# Nanobody variants against the helical face of an excisionase

The surface covered by the binder lay on a small excisionase from Eubacteriales and was formed by helices and their adjoining loops. Hydrophobic side chains occupied its middle, with lysines and arginines to one side and a glutamate-rich C-terminal stretch to the other. The binder was a nanobody (VHH). Every structure and every effect on binding described here was computed, and none was measured.

Target sequence: MKNVDIPVWEKYTLTIEEASVYFRIGEKKLRRLADEHRNASWLITNGNRIQIKRKQFEKIIDELEEI

Starting nanobody sequence: EVQLVESGGGVVQPGGSLRLSCAASGFTRRALVMRWYRQAAGIERELIASILLDGSPYYVDSVKGRFTISRDNSENTMYLQMNSLRAEDTGLYYCTAWSLSSSGYDDHDGDDYWGQGTLVTVSS

Predicted structure:
């Protein structure tokens, strides 16, 4: 059996904890956001499991340009 | 200084419609999420709708099908279209915003910025 260790910045999906570190967003804020928008394209939800599609959420963050 | 200013409140008959606006100023970046809350007399504030920067909306059950949240990112403005209003919709309506540039990495689930509210009265 192989152990596969993929760096967070190379993962396709992230847990809330991983996304919190990667995007520098608090876990409580991420969880509330995911709970409110469970059908969003950047989420995979399976019961209580929440995974964030890293690249999809990066695109949303990229749209936070200066006004 | 970040400011959120609600407008569009007023007095309306049951079954009527109102459109609320929330103008945001002073942000260095667009808000990631904006929300509407309402507060009736003697009751705690309640979330009623939220909208992400990409336009994805969320509604609580009591307003689904009657209210529509939207945002115009070019004007940094959020709207709430309220149709089929009922007496129980009476209250003070607040807009809120969360922006990464101002909040950074903090560990709470609350909104960072709050408006002063606009009053909606639905009276027969």
């Amino acid at each position: 059996m192989k152990n596969v260790d993929i760096p967070v910045w190379e993962k396709y999906t992230l847990t809330i904890e991983e996304a919190s570190v990667y995007f520098r967003i608090g876990e409580k804020k991420l969880r509330r956001l995911a709970d409110e928008h469970r059908n969003a394209s950047w989420l995979i939800t399976n019961g209580n499991r929440i995974q964030i599609k890293r690249k999809q959420f990066e695109k949303i963050i990229d749209e936070l340009e200066e006004i | 200084e970040v400011q959120l200013v609600e407008s569009g409140g007023g007095v309306v008959q049951p079954g009527g419609s109102l459109r609320l606006s929330c103008a945001a100023s002073g942000f260095t970046r667009r808000a990631l999420v904006m929300r509407w809350y309402r507060q009736a007399a003697g009751i705690e504030r309640e979330l009623i709708a939220s909208i992400l920067l990409d336009g994805s909306p969320y509604y609580v059950d009591s307003v689904k099908g009657r209210f529509t949240i939207s945002r115009d990112n070019s004007e940094n403005t959020m709207y709430l279209q309220m149709n089929s209003l009922r007496a129980e919709d009476t209250g003070l309506y607040y807009c809120t915003a969360w922006s990464l540039s101002s909040s950074g990495y903090d560990d709470h689930d609350g909104d960072d910025y709050w408006g002063q509210g606009t009053l909606v009265t639905v009276s027969s």

Residues were numbered sequentially along each chain, without an antibody numbering scheme. In the starting model, the binder's first loop, CDR1, reached from target Arg32 and Glu36 to Glu63 and Leu64. CDR2 covered target Leu33, His37 and Trp42, and the long, acidic CDR3 lay over Ile25 and the basic residues Lys28, Lys29 and Arg32. Each candidate was made from, and compared with, the parent sequence, meaning the best design up to that point.

## CDR3 at the basic patch and CDR1 near target Leu64

Ser103Gly, in CDR3, left the modelled interface about as good as the parent's. The serine had formed a hydrogen bond with target Lys29, which glycine only grazed, and the bond from binder Ser56 to target His37 also disappeared. Neither bond appeared essential in this setting, and the parent sequence was kept.

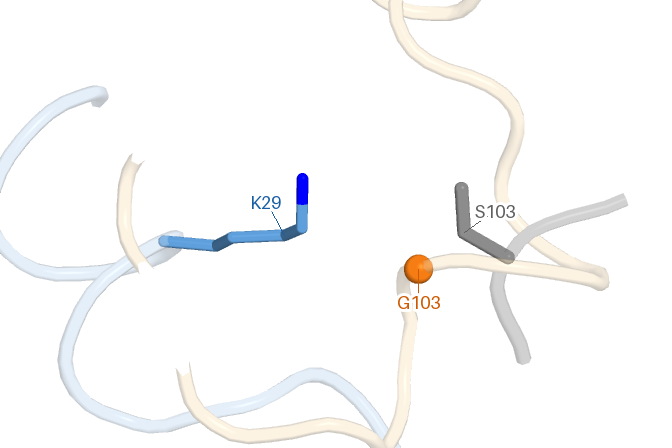
Ser103Gly beside target Lys29, with the old side chain in gray, the new residue in orange and the target in blue. Dashes in these pictures mark polar contacts in a single prediction; a bond that most other predictions lack is treated as absent in the text.

The pair Leu32Tyr + Trp98Tyr had a negative predicted effect. In CDR1, Leu32 had lightly touched target Leu33, Ile60 and Leu64, whereas tyrosine found no stable contact. In CDR3, Trp98 had rested against target Ile25 and Lys29, and the smaller ring kept only Lys29. Binder Arg35, Ser50 and Leu53 lost contacts too. Poorer coverage of the hydrophobic surface was a plausible cause, but the two mutations could not be assessed separately.

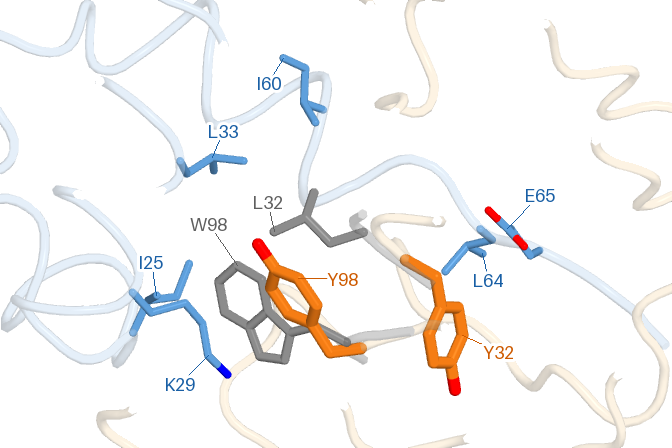
Leu32Tyr + Trp98Tyr with target Ile25, Lys29, Leu33, Ile60 and Leu64.

With Leu32Ile, the predicted effect was neutral. Isoleucine preserved the aliphatic character of the position and sat more firmly against target Leu64. That gain may have been offset elsewhere, as binder Leu100 lost contact with target Ile61, and binder Asp109 lost its packing against Lys28 and its backbone hydrogen bond to Arg32.

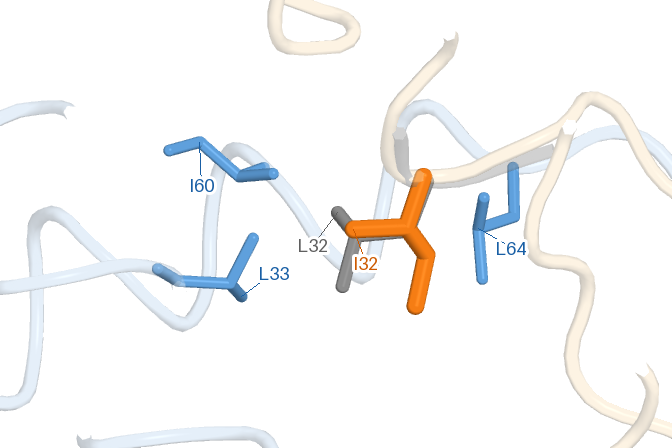
Leu32Ile among target Leu33, Ile60 and Leu64.

Gly110Trp made no appreciable difference to the prediction. Like the glycine, the tryptophan only brushed target Lys29 and Arg32, so this part of CDR3 seemed to have room for a large ring but little for it to grip. The hydrogen bond from binder Ser56 to target His37 was again absent.

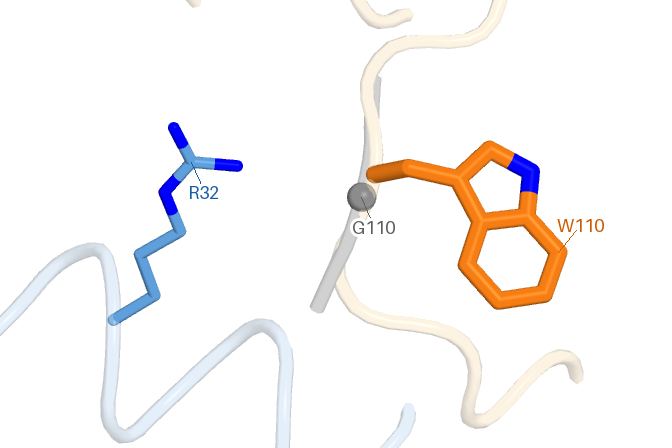
Gly110Trp near target Arg32.

Gly104Glu was likewise neutral in the model. A marginal contact with target Arg24 gave way to marginal contacts with Gly26 and Lys29. An acidic side chain could in principle complement this basic region, but the glutamate formed no salt bridge.

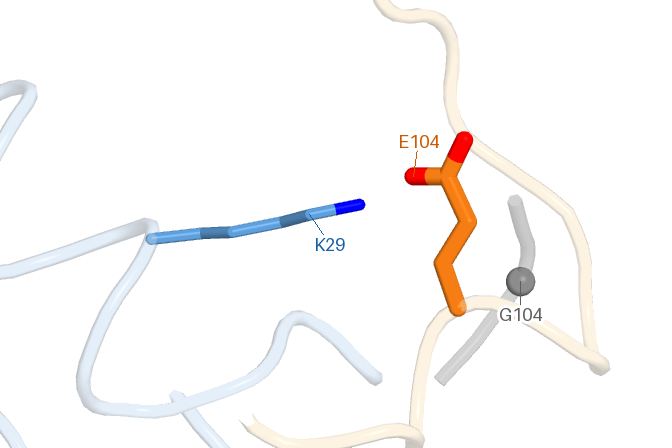
Gly104Glu near target Lys29.

After Ser103Gln, the modelled interface neither improved nor deteriorated. The longer polar side chain gave up the hydrogen bond to target Lys29 and only skimmed Arg24, further suggesting that the serine's bond contributed little.

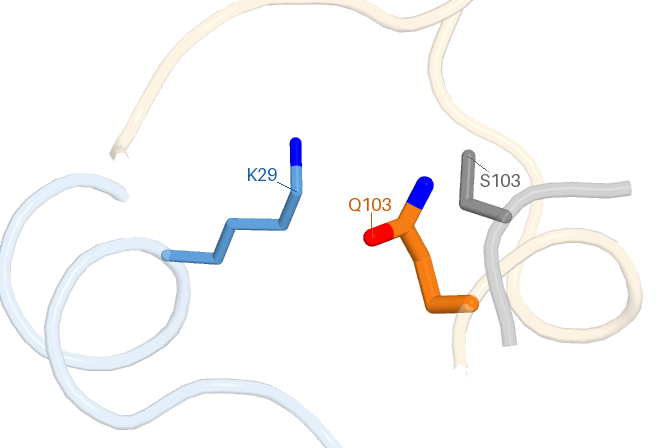
Ser103Gln shown with target Lys29.

Arg29Leu + Asp111Pro had no net predicted effect. Binder position 29 moved from target Leu64 to Glu66, and the proline removed the salt bridge between Asp111 and target Arg32. Binder Arg30 gained a salt bridge and a backbone hydrogen bond with target Glu65, while binder Leu52, Ser56 and Asp109 lost contacts. Gains at the target's C-terminus may have balanced these losses.

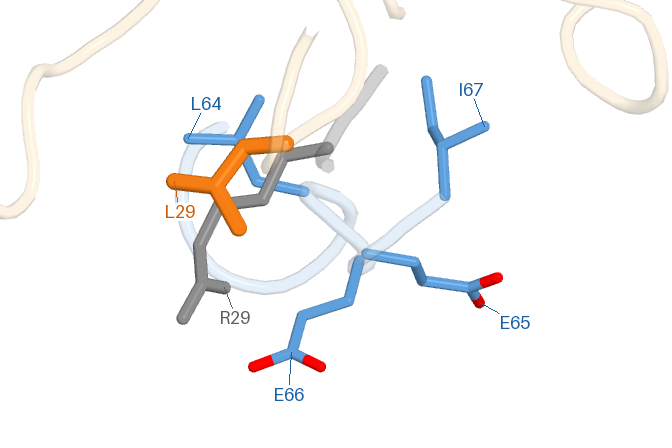
Arg29Leu alongside target Leu64, Glu65, Glu66 and Ile67.

The Gly104Arg candidate was predicted to be on a par with the parent sequence. Arginine made only glancing contact with target Val21 and Arg24, little more than glycine had. Since neither charge mattered here, the position probably lay at the margin of the interface.

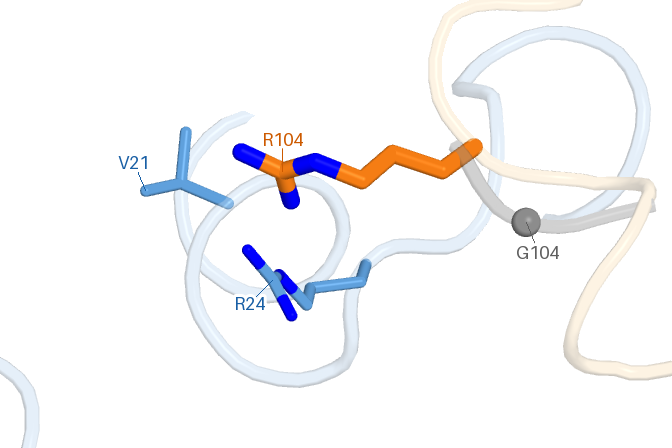
Gly104Arg near target Val21 and Arg24, with the old binder superimposed on the new pose.

With Arg29Leu + Leu32Gln, the modelled interface deteriorated. The binder could not be placed reliably, so no new contacts could be assigned. Arg29Leu had been tolerated in another pairing, which cast suspicion on the polar glutamine, introduced where leucine had faced target Leu33, Ile60 and Leu64. Leu32Gln was not tested alone, however.

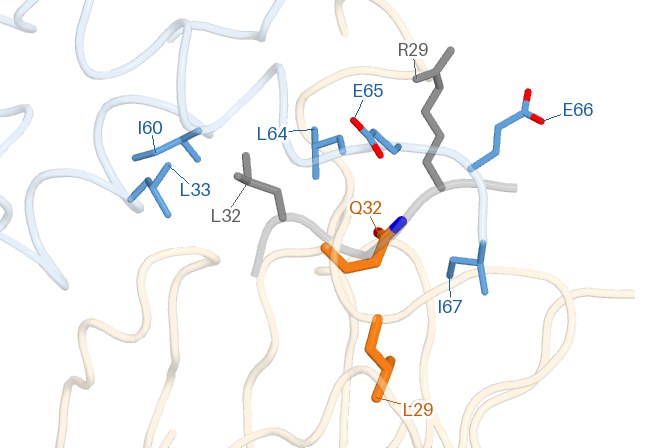
Arg29Leu + Leu32Gln superimposed on the parent's pose, with target Leu33, Ile60 and Leu64 through Ile67.

Ser103Glu left the prediction essentially unchanged. The glutamate did not turn the hydrogen bond with target Lys29 into a salt bridge, and it made no persistent target contact. Serine, glycine, glutamine and glutamate thus served about equally well at this position.

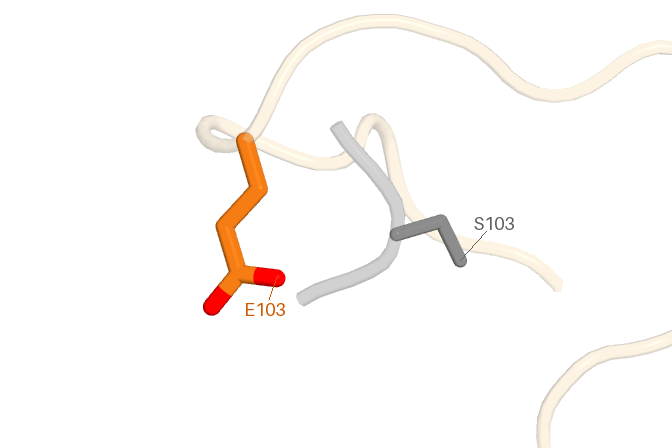
Ser103Glu, with the old binder superimposed on the new pose and no target residue near enough to be drawn.

## Along the target helix from Lys28 to Glu36

For Leu52Lys + Ser103Arg, the predicted effect was strongly negative, and the model gave no dependable placement of the binder. In the parent, Leu52 of CDR2 had nestled against target Leu33, His37 and Trp42, where a lysine would probably have to bury its charge. Given the tolerance of binder position 103, Leu52Lys was the likelier cause, although repulsion between Arg103 and the basic patch could not be excluded.

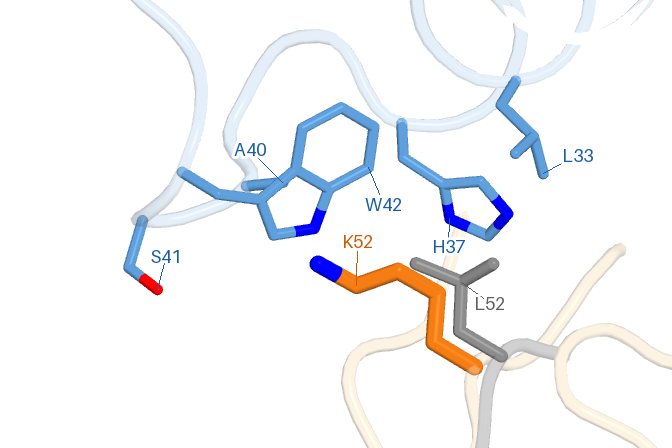
Leu52Lys with target Leu33, His37, Ala40, Ser41 and Trp42.

The charge reversal Asp107Arg had a neutral predicted effect. The aspartate had lain against target Lys28, while arginine only grazed Ser20 and Gly26, and the salt bridge from binder Asp111 to target Arg32 was lost. These CDR3 contacts appeared dispensable, and the starting design remained the parent sequence.

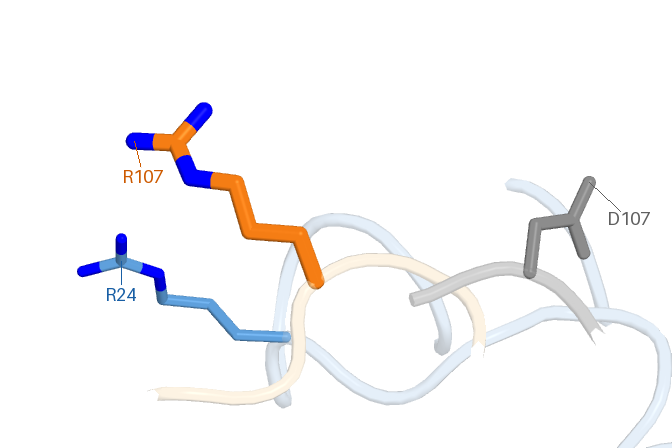
Asp107Arg near target Arg24, with the old binder superimposed on the new pose.

Val33Gln + Asp107Ser improved the modelled interface and became the parent sequence. In CDR1, glutamine kept the valine's packing against target Leu33 and added a hydrogen bond to Glu36, while Ser107 had no steady contact in place of the one with target Lys28. Binder Arg30 gained a salt bridge and a backbone bond with target Glu65, whereas binder Tyr37, Ser50 and Ser56 lost hydrogen bonds. Glutamine's aliphatic stem and amide tip seemed well suited to this mixed surface, but neither mutation was isolated.

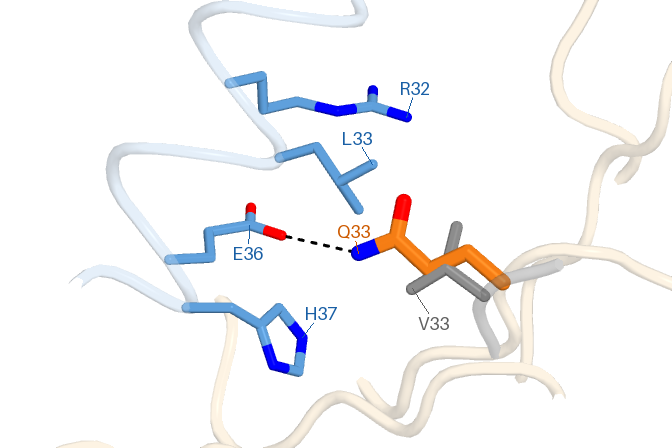
Val33Gln against target Arg32, Leu33, Glu36 and His37.

On this new parent, Pro57Met in CDR2 had a positive predicted effect and was carried forward. Methionine, like proline, scarcely reached target His37, but neighbouring Ser56 regained its hydrogen bond to that histidine. Packing was lost between binder Leu32 and target Ile61, and between binder Tyr58 and His37. Removing the proline's backbone constraint may have let the loop settle, since the methionine's own contacts did not explain the gain.

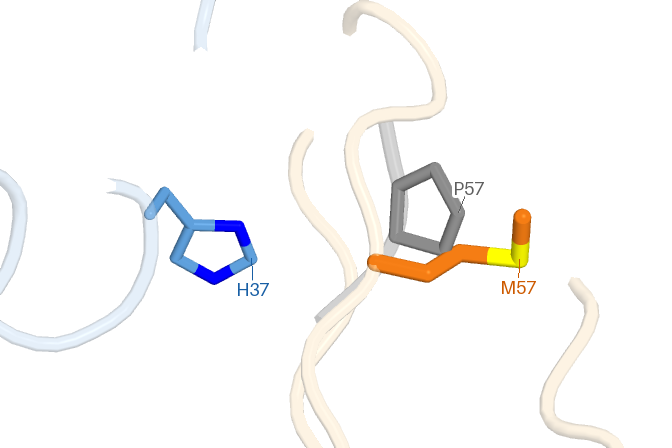
Pro57Met beside target His37.

## The target's C-terminal helix and tail

Leu53Tyr improved the modelled interface and was added to the parent sequence. Both side chains lay against target Glu63 and Leu64, but the aromatic ring may have offered a broader face to the helix. CDR1 also gained packing, with Arg30 against target Leu64 and Ile67 and Leu32 against target Phe57. Together these changes apparently outweighed the contacts lost between binder Leu52 and target Leu33, and between binder Asp109 and target Lys28.

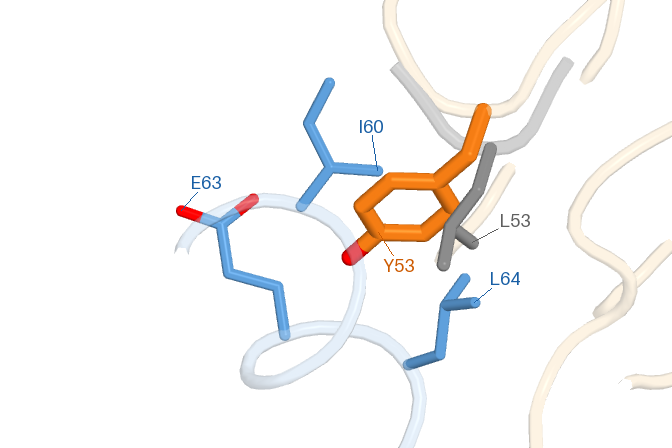
Leu53Tyr with target Ile60, Glu63 and Leu64.

The predicted effect of Arg29Tyr was negative. In the current parent, Arg29 formed a salt bridge with target Glu65, which tyrosine could not reproduce as it lay against Leu64 and Glu66. Binder Arg30 took over that salt bridge but gave up its backbone bond and packing with target Leu64, and binder Leu32 lost target Phe57. Because Arg29Leu had been tolerated in an earlier pair, the arginine's value probably depended on the newer CDR1 arrangement.

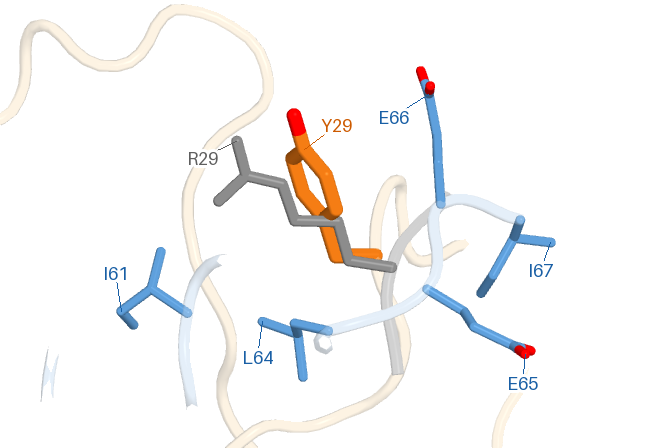
Arg29Tyr with target Ile61 and Leu64 through Ile67.

## The acidic stretch of CDR3

Asp111Asn caused the modelled interface to deteriorate. Both residues only brushed target Lys29, and the one loss seen elsewhere was the packing of binder Leu32 against target Phe57. Weaker attraction to the basic patch was possible, yet Asp111Pro had removed the same charge without net cost in an earlier pair. The local contacts did not explain the result.

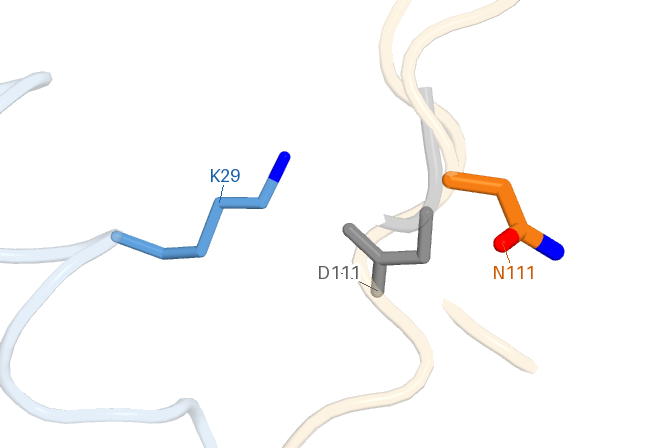
Asp111Asn near target Lys29.

Asp106Val also had a negative predicted effect. The aspartate had only lightly touched target Gly26 and Lys28 in this parent, whereas valine rested against Lys29 and formed backbone hydrogen bonds with Arg24 and Gly26. In CDR1, Arg29 and Arg30 gained bonds to target Glu66 and Glu65, but Arg30 lost its hold on Leu64 and binder Leu32 again left Phe57. That shift, or the loss of negative charge near the basic patch, may have outweighed the added local contacts.

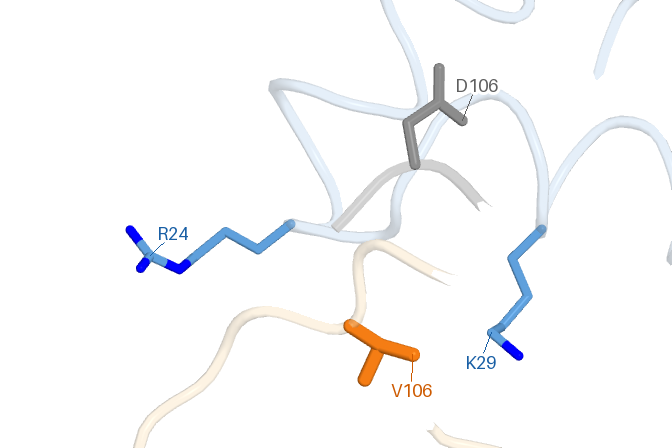
Asp106Val near target Arg24 and Lys29, with the old binder superimposed on the new pose.

## CDR2 at the target's His37 loop

With Ser56Lys, the modelled interface deteriorated sharply. The parent's serine had fitted against target His37 and Ala40 and bonded to the histidine through both backbone and side chain, while the variant could not be positioned with confidence. Earlier candidates had lost a Ser56 hydrogen bond without penalty, so the lysine's length and charge in a close-fitting spot were the more likely problem.

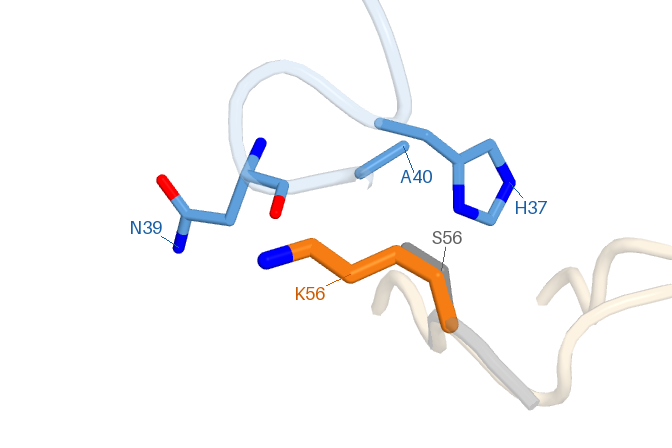
Ser56Lys superimposed on the parent's pose, with target His37, Asn39 and Ala40.

## The interface as a whole

The best design overall carried Val33Gln + Leu53Tyr + Pro57Met + Asp107Ser. Its modelled interface was greatly improved over that of the starting design and was predicted with confidence.

Final nanobody sequence: EVQLVESGGGVVQPGGSLRLSCAASGFTRRALQMRWYRQAAGIERELIASILYDGSMYYVDSVKGRFTISRDNSENTMYLQMNSLRAEDTGLYYCTAWSLSSSGYDSHDGDDYWGQGTLVTVSS

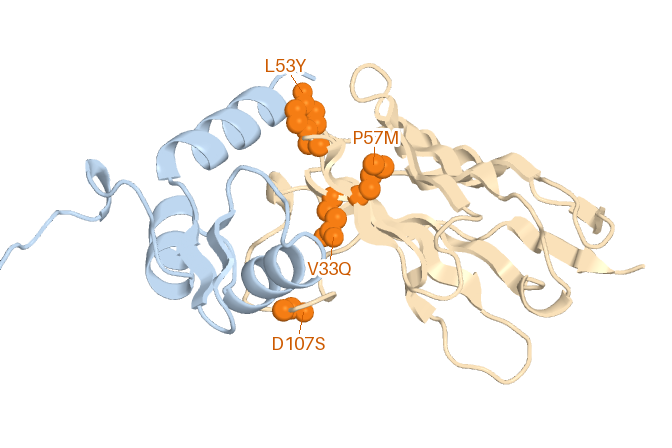
The final complex, with the target in pale blue, the binder in pale orange and the side chains that differ from the start as orange spheres.

The predictions favored a binder that covered the target's hydrophobic middle with aliphatic and aromatic side chains. Binder Leu32 met target Phe57 and Leu64, Leu52 met His37 and Trp42, and tyrosine was preferred to leucine at position 53, against Glu63 and Leu64. From CDR3, Trp98 and Leu100 together covered target Ile25, Leu33, Ile61 and Leu64.

Around this core, the predictions favored complementary polar groups. Binder Arg29 and Arg30 engaged the acidic C-terminus, Gln33 and Arg35 bonded to target Glu36, and Asp109 and Asp112 formed salt bridges with the basic patch. Against the target's His37 loop, a small polar serine was preferred at binder position 56, followed by methionine rather than proline.

The models argued against lysine at binder position 56 and, in the final background, against Arg29Tyr, Asp106Val and Asp111Asn. Paired mutations suggested, less firmly, avoiding a charge at 52, glutamine or tyrosine at 32, and a smaller ring at 98. Single changes at CDR3 positions 103, 104, 107 and 110 made little predicted difference, so those positions appeared to leave the most freedom of choice.